The target is a fucose binding protein from Marinomonas.

Target sequence: MLYNIPSLITPELLYAMRAMGHGDELLITDANFPATSHGQECIRLSGVNSSEALAAILTLLPIDTFVDNPFITMEVVDQPDITPPTVQHFAQIIKEETAFRSSPVGLERFEFYERAKKAFVIIQTSDIRPYANIIIKKGVINHAN

Starting minibinder: HMSPAEAIDELASRYLRREDQVEEATAGMPGEEREQAVRFAKRRIREEGLQALKELLEALNSQ

A model of the two together, with the target as the first chain:
Amino acid sequence: MLYNIPSLITPELLYAMRAMGHGDELLITDANFPATSHGQECIRLSGVNSSEALAAILTLLPIDTFVDNPFITMEVVDQPDITPPTVQHFAQIIKEETAFRSSPVGLERFEFYERAKKAFVIIQTSDIRPYANIIIKKGVINHAN
Amino acid sequence: HMSPAEAIDELASRYLRREDQVEEATAGMPGEEREQAVRFAKRRIREEGLQALKELLEALNSQ
Repeated sequence: MLYNIPSLITPELLYAMRAMGHGDELLITDANFPATSHGQECIRLSGVNSSEALAAILTLLPIDTFVDNPFITMEVVDQPDITPPTVQHFAQIIKEETAFRSSPVGLERFEFYERAKKAFVIIQTSDIRPYANIIIKKGVINHAN
Repeated sequence: HMSPAEAIDELASRYLRREDQVEEATAGMPGEEREQAVRFAKRRIREEGLQALKELLEALNSQ
């Protein structure tokens, strides 16, 4: 941390994360997500995948502890009980970088897109893996962190 | 002493506070003129903030 601010943490990303209010949501997406269709700020990170972006963002972004489900992913279409490898990796990163111990909650595909329209900022990565999208709800910094 | 994360947070919050002050400084202007003035001022403040953050990151990485 002191020696290693990840290079993907750009001035634009820092400014956006600091501008987020408590309870605002940040969306990390794959390369194919329609990030600009709804007029939200989109920050594009070339050369990284969604897992790398998630790990870096979680070193800085406080997570909302007032909700049970601050991490939201997309369900596998018609197979809500399947956890794809990308979401498994997200869950591992969350355990490594935060105190949160529950798995991300999946939303049906159209519900996920509707929730994504409310994101404060969209971070579009170069990830080409399926289901490489995650919504994160910002919290407040407190001494429990 | 400030950690790198705290220094970044303080710098970004300073510029965001300046953006908020634009709303107060323009409150007496007609609506259309106000909107244009707010957009212009906030864009300038954001550009300054992004440049300051870039310089801070470069300084931190040179240690």

All structures and outcomes here come from a structural model and remain unverified by experiment.

Trial 1 applies I8V+A12S+E19A to the binder's first helix, where I8 rests on target L14, A12 on target R18, and E19 hydrogen-bonds to target Y15. The combination is predicted to be severely damaging, with no reliable binding pose. Less nonpolar surface and a lost hydrogen bond could both contribute.

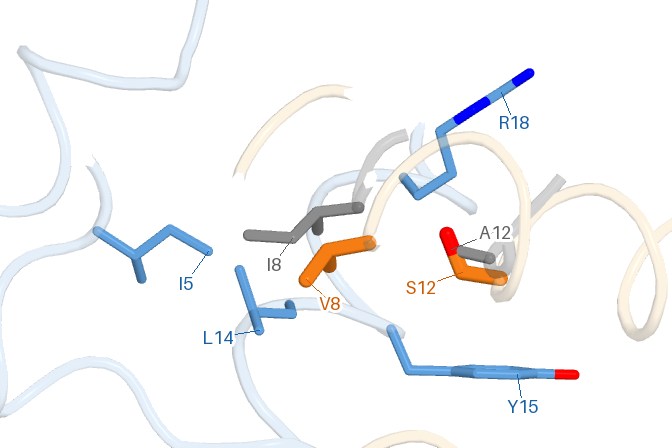
I8V+A12S near target L14, Y15 and R18, with old side chains gray, new ones orange and target residues blue. Throughout, dashed lines are the polar contacts of just the one model drawn; a bond that most other predictions lack is treated as absent in the text.

Trial 2 makes L16M, changing a first-helix leucine that lies against target Y15, R18 and A19. It underperforms badly in silico, and the model cannot place it with confidence. Methionine's greater flexibility may be costly in this sequence, but no contacts are available to check that.

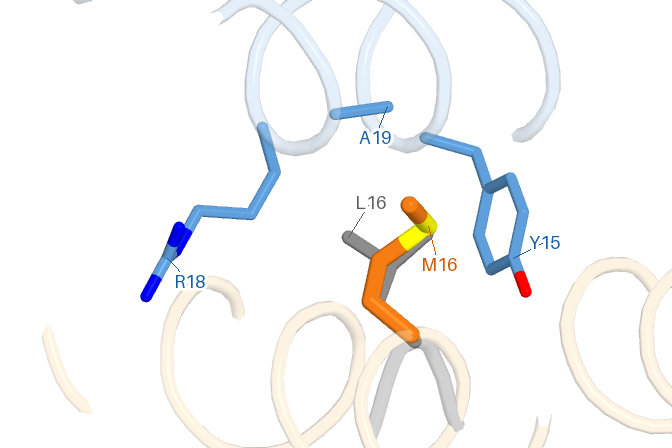
L16M laid onto the earlier pose, beside target Y15, R18 and A19.

Trial 3 combines Y15F+L16I+L60V. The binder's Y15 packs against the target's Y15, L16 covers target Y15, R18 and A19, and L60 grazes target I5. This is a far poorer predicted binder, without a dependable pose. Isoleucine and valine branch close to the backbone and suit helices less than leucine, which may be part of the cause.

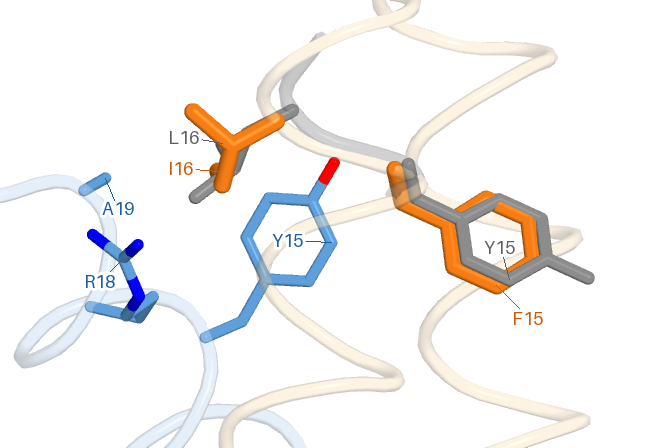
Y15F+L16I near target Y15, R18 and A19.

Trial 4 is E19K+R46A+L57F. E19 hydrogen-bonds to target Y15. On the second helix, R46 leans on that tyrosine and forms a salt bridge with target E41, while L57 meets target I5, P11 and L14. The predicted damage is severe and the pose uncertain. Alanine cannot keep the salt bridge, and phenylalanine may crowd its site.

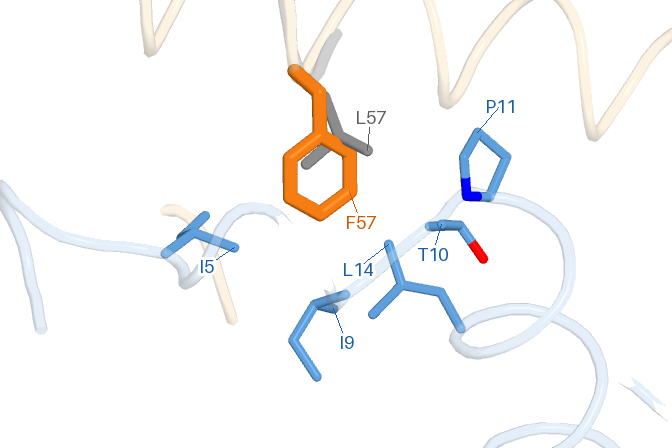
L57F laid onto the earlier pose, near target I5, P11 and L14.

Trial 5 shortens one second-helix residue with L50V, where leucine touches target P11, E12 and Y15. The mutation is predicted to be tolerated, with no real gain, so the starting design remains the current lead. Valine reaches the same residues, suggesting that a smaller hydrophobe suffices. Elsewhere, binder S13 gains a hydrogen bond to target R18 and K54 settles on target P11, while P4 leaves target L2.

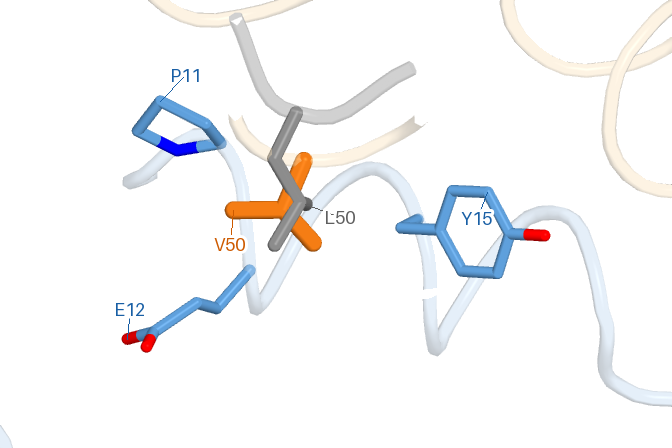
L50V beside target P11, E12 and Y15.

Trial 6 brings A12L+S13A+K54R. A12 sits against target R18, S13 only brushes it, and K54 brushes target P11. The variant outperforms the start in silico and becomes the current lead. L12 spans target L14, Y15 and R18, R54 packs on target P11, and A13 remains marginal. Binder L53 trades target Y15 for L14, and P4 and I8 lose contacts. Leucine plausibly fills space that alanine left open, though no mutation is tested alone.

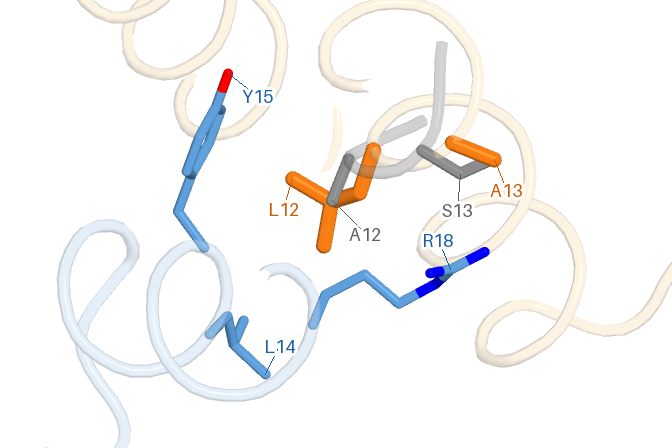
A12L+S13A near target L14, Y15 and R18.

Trial 7 introduces D9K+L12A+R54E. D9 forms a salt bridge with target R18, L12 covers target L14, Y15 and R18, and R54 rests on target P11. A much poorer predicted binder results, with no convincing pose. Besides shrinking position 12, the mutations probably set like charges together: lysine by target R18 and glutamate by target E12.

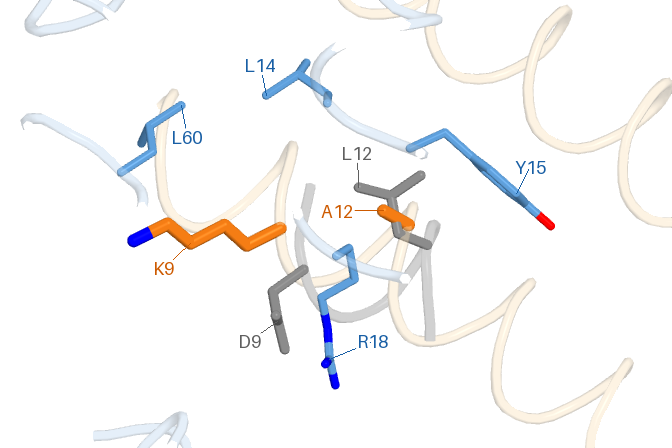
D9K+L12A near target L14, Y15 and R18.

Trial 8 tests S3I+D9I+L12V. S3 is a loop residue without a steady target contact, D9 pairs with target R18, and L12 lies across target L14, Y15 and R18. In silico it falls far below the current lead and finds no reliable pose. Isoleucine removes the charge pair, and valine may lack leucine's reach.

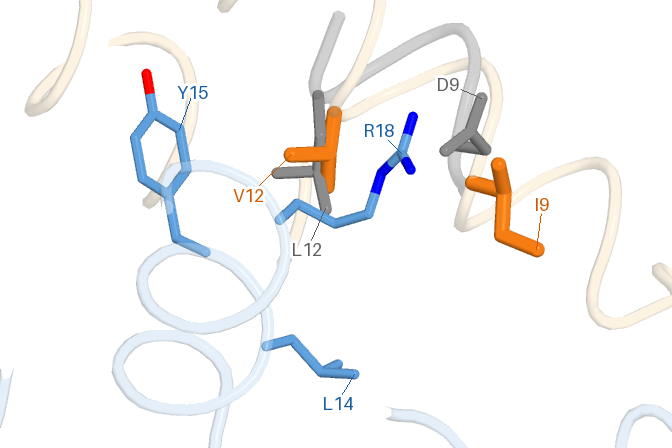
D9I+L12V near target L14, Y15 and R18.

Trial 9 makes L16M in the current lead, whose leucine still contacts target Y15, R18 and A19. The mutation is predicted to be damaging. Methionine keeps those partners, but binder D9 stops packing against target R18, so a small local rearrangement may be responsible.

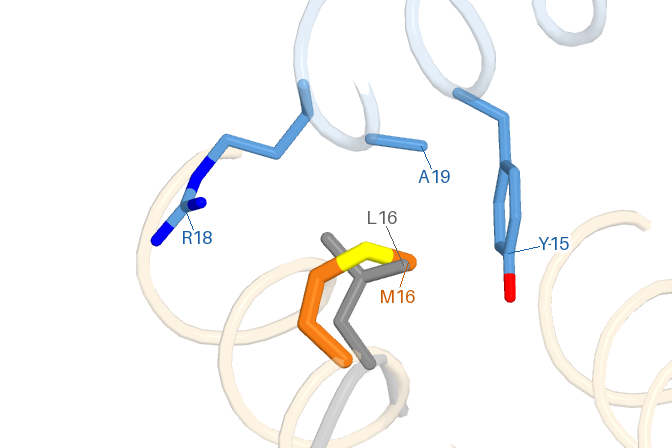
L16M beside target Y15, R18 and A19.

Trial 10 joins E19H+L50V+L57M. E19 hydrogen-bonds to target Y15, L50 touches target P11, E12 and Y15, and L57 touches target P11 and L14. Together they are predicted to be advantageous, and all are carried into the current lead. Each new residue keeps its predecessor's partners, and binder R46 adds packing against target E41. A subtly better fit is plausible, but the contacts do not show which mutation matters.

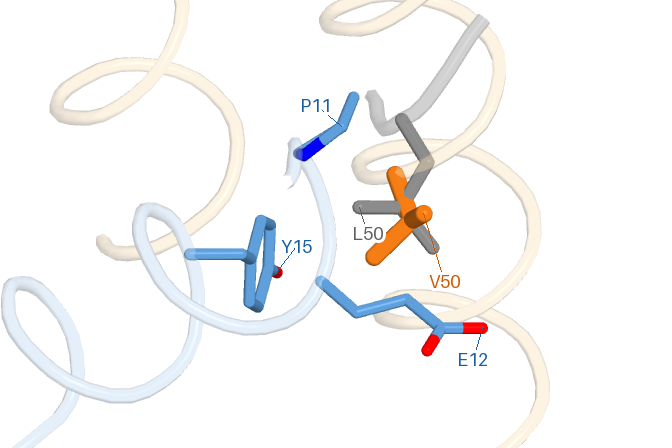
L50V near target P11, E12 and Y15.

Trial 11 uses L12H+I45V+R46H. L12 now packs on target Y15 and R18, I45 skims target Y15, and R46 holds target Y15 and E41, the latter through a salt bridge. The variant underperforms heavily in silico, and its placement is uncertain. Histidine is more polar than leucine, and shorter than arginine and usually uncharged, so it may serve neither role.

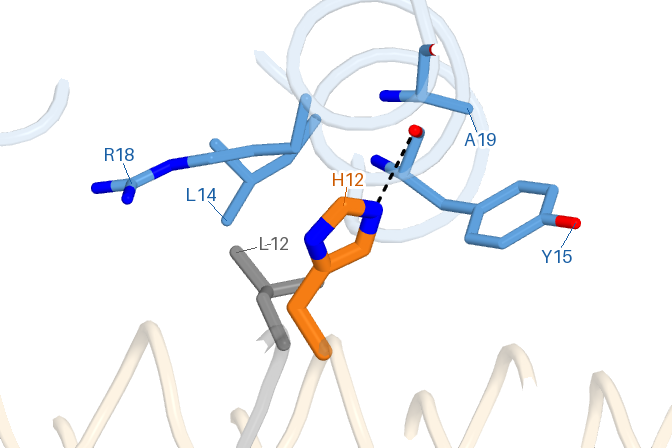
L12H near target L14, Y15, R18 and A19.

Trial 12 is D9E+L16A+E24R. D9 pairs with target R18, L16 covers target Y15, R18 and A19, and E24 has no lasting target contact. This one is a poorer predicted binder. E9 keeps the salt bridge, R24 stays off the interface, and binder M57 gains target L2. A16, however, barely reaches target R18, making lost packing the likeliest cause.

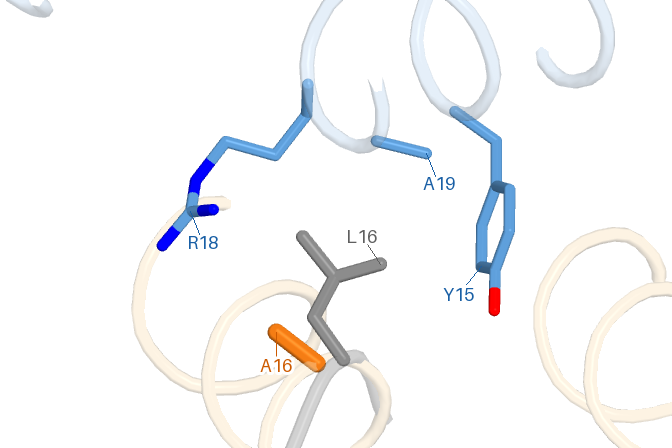
L16A beside target Y15, R18 and A19.

Trial 13 makes Y15H+A27I+E48A. Of the old residues, only binder Y15 steadily touches the target, at its Y15. The set is predicted to be damaging. H15 keeps that contact, I27 and A48 make none, and binder M57 again reaches target L2. The contacts do not explain the decline, although a smaller, more polar ring could pack less well.

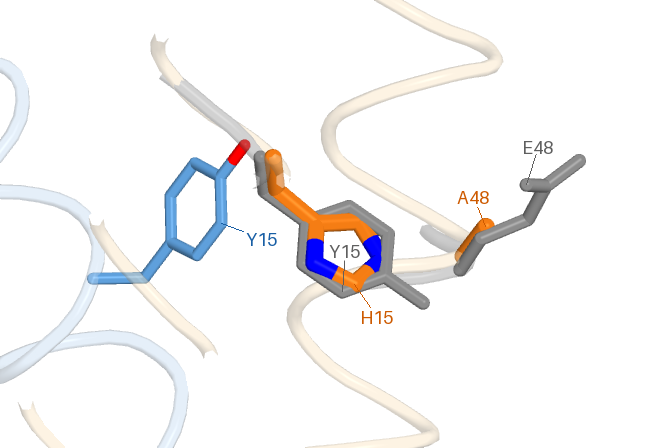
Y15H+E48A with target Y15.

Trial 14 applies I8Q+Y15V+L16K. I8 now touches target Y3, binder Y15 meets target Y15, and L16 rests on target Y15, R18 and A19. Predicted binding is far poorer, and no trustworthy pose emerges. Removing the ring and adding polar groups probably erodes the hydrophobic face, and lysine may repel target R18.

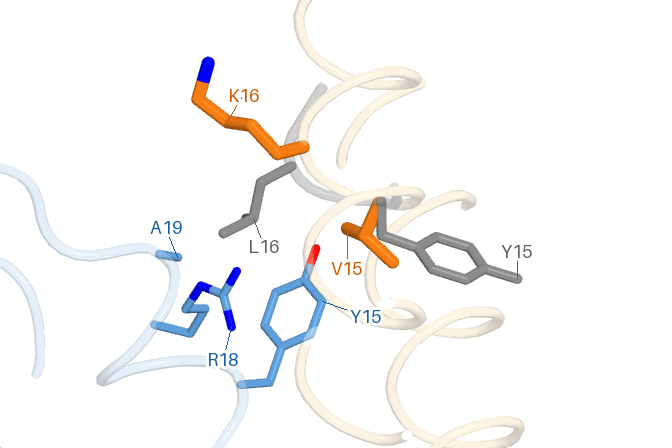
Y15V+L16K near target Y15, R18 and A19.

Trial 15 makes L53W, at a second-helix leucine nestled among target P11, L14 and Y15. The variant underperforms the current lead by a wide margin in silico and has no reliable pose. Tryptophan is also hydrophobic, so its bulk is the likely problem.

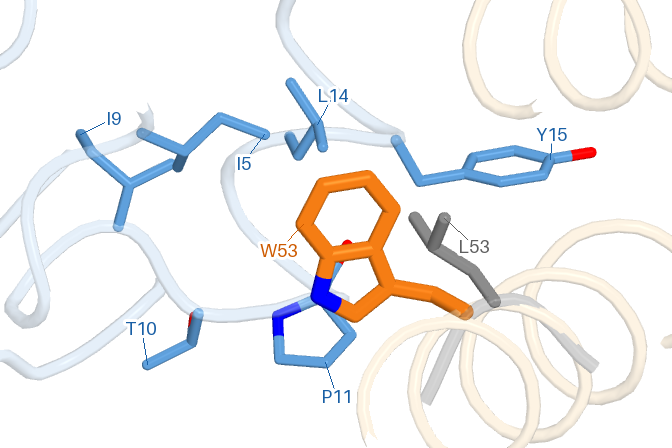
L53W laid onto the earlier pose, near target P11, L14 and Y15.

Trial 16 returns to L16M, with the leucine still against target Y15, R18 and A19. Here it is predicted to be advantageous, and it enters the current lead. Methionine keeps the same partners, while binder D9 loses its salt bridge to target R18 and R46 loses packing, though not its salt bridge, with target E41. These contacts do not explain the gain. Since L16M fared poorly before, its value seems to depend on the surrounding sequence, perhaps the nearby H19.

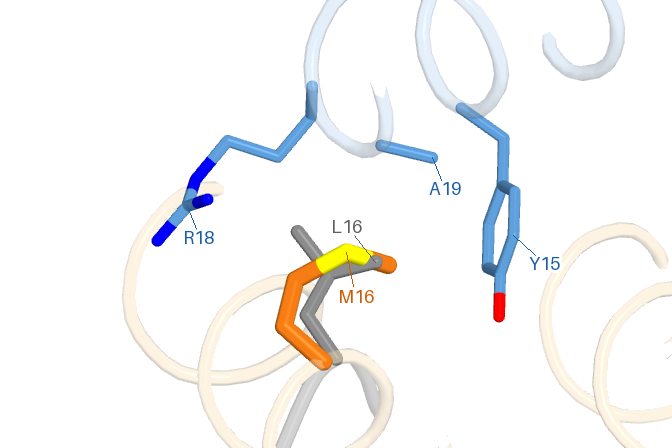
L16M beside target Y15, R18 and A19.

Trial 17 combines Y15T+R46Y+L53M. Binder Y15 and R46 both lean on target Y15, R46 also pairs with target E41, and L53 touches target P11, L14 and Y15. The model predicts severe damage and cannot settle on a pose. Much of the packing around the target's tyrosine changes at once, and the charge facing target E41 disappears, either of which could matter.

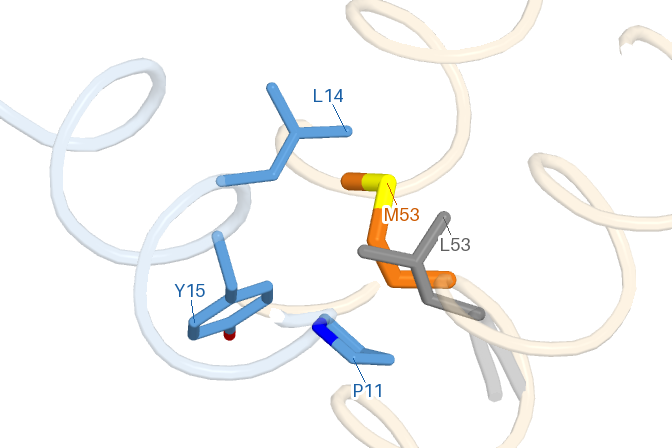
L53M near target P11, L14 and Y15.

Trial 18 tests D20P+G49F+L53A. D20 makes no steady target contact, G49 just skims target Y15, and L53 sits among target P11, L14 and Y15. It is a far poorer predicted binder, lacking a confident placement. Proline may disrupt the first helix, phenylalanine may collide with the target's tyrosine, and alanine may leave a cavity.

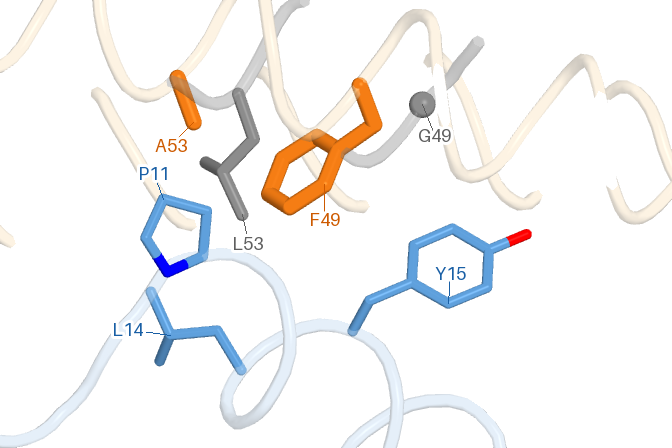
G49F+L53A near target P11, L14 and Y15.

The best design comes from trial 16 and carries A12L+S13A+L16M+E19H+L50V+K54R+L57M. It far outperforms the start in silico, with a confidently modelled interface.

Final minibinder: HMSPAEAIDELLARYMRRHDQVEEATAGMPGEEREQAVRFAKRRIREEGVQALRELMEALNSQ

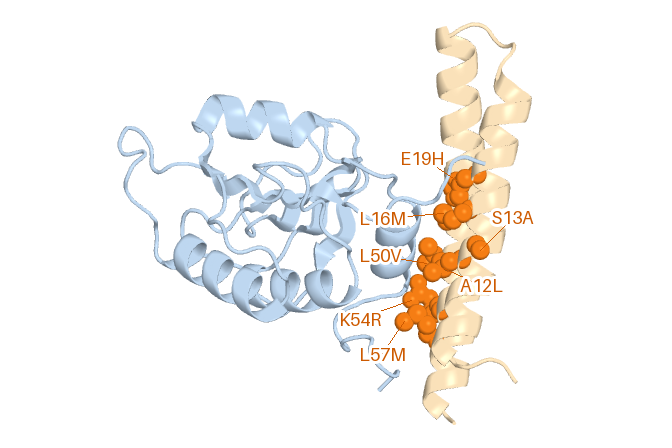
The final complex, with the target pale blue, the binder pale orange and side chains that differ from the start as orange spheres.

The predictions favor a binder whose two helices lay a mostly hydrophobic face over target P11, L14, Y15, R18 and A19, centered on the target's Y15. On the binder's first helix, that means leucine at 12, tyrosine at 15, methionine or leucine at 16 depending on context, and a hydrogen-bonding partner such as histidine at 19. On the second, it means modest hydrophobes: valine or leucine at 50, leucine at 53 and methionine at 57. Arginines at binder positions 46 and 54 complete the interface through salt bridges to target E41 and E12, whereas the bridge to target R18 appears dispensable.

The predictions most directly disfavor tryptophan at binder position 53. They also argue against small or polar residues at 12, 15 and 16, large rings at 49 and 57, losing the arginine at 46, and like charges facing each other, although that evidence comes from combined mutations.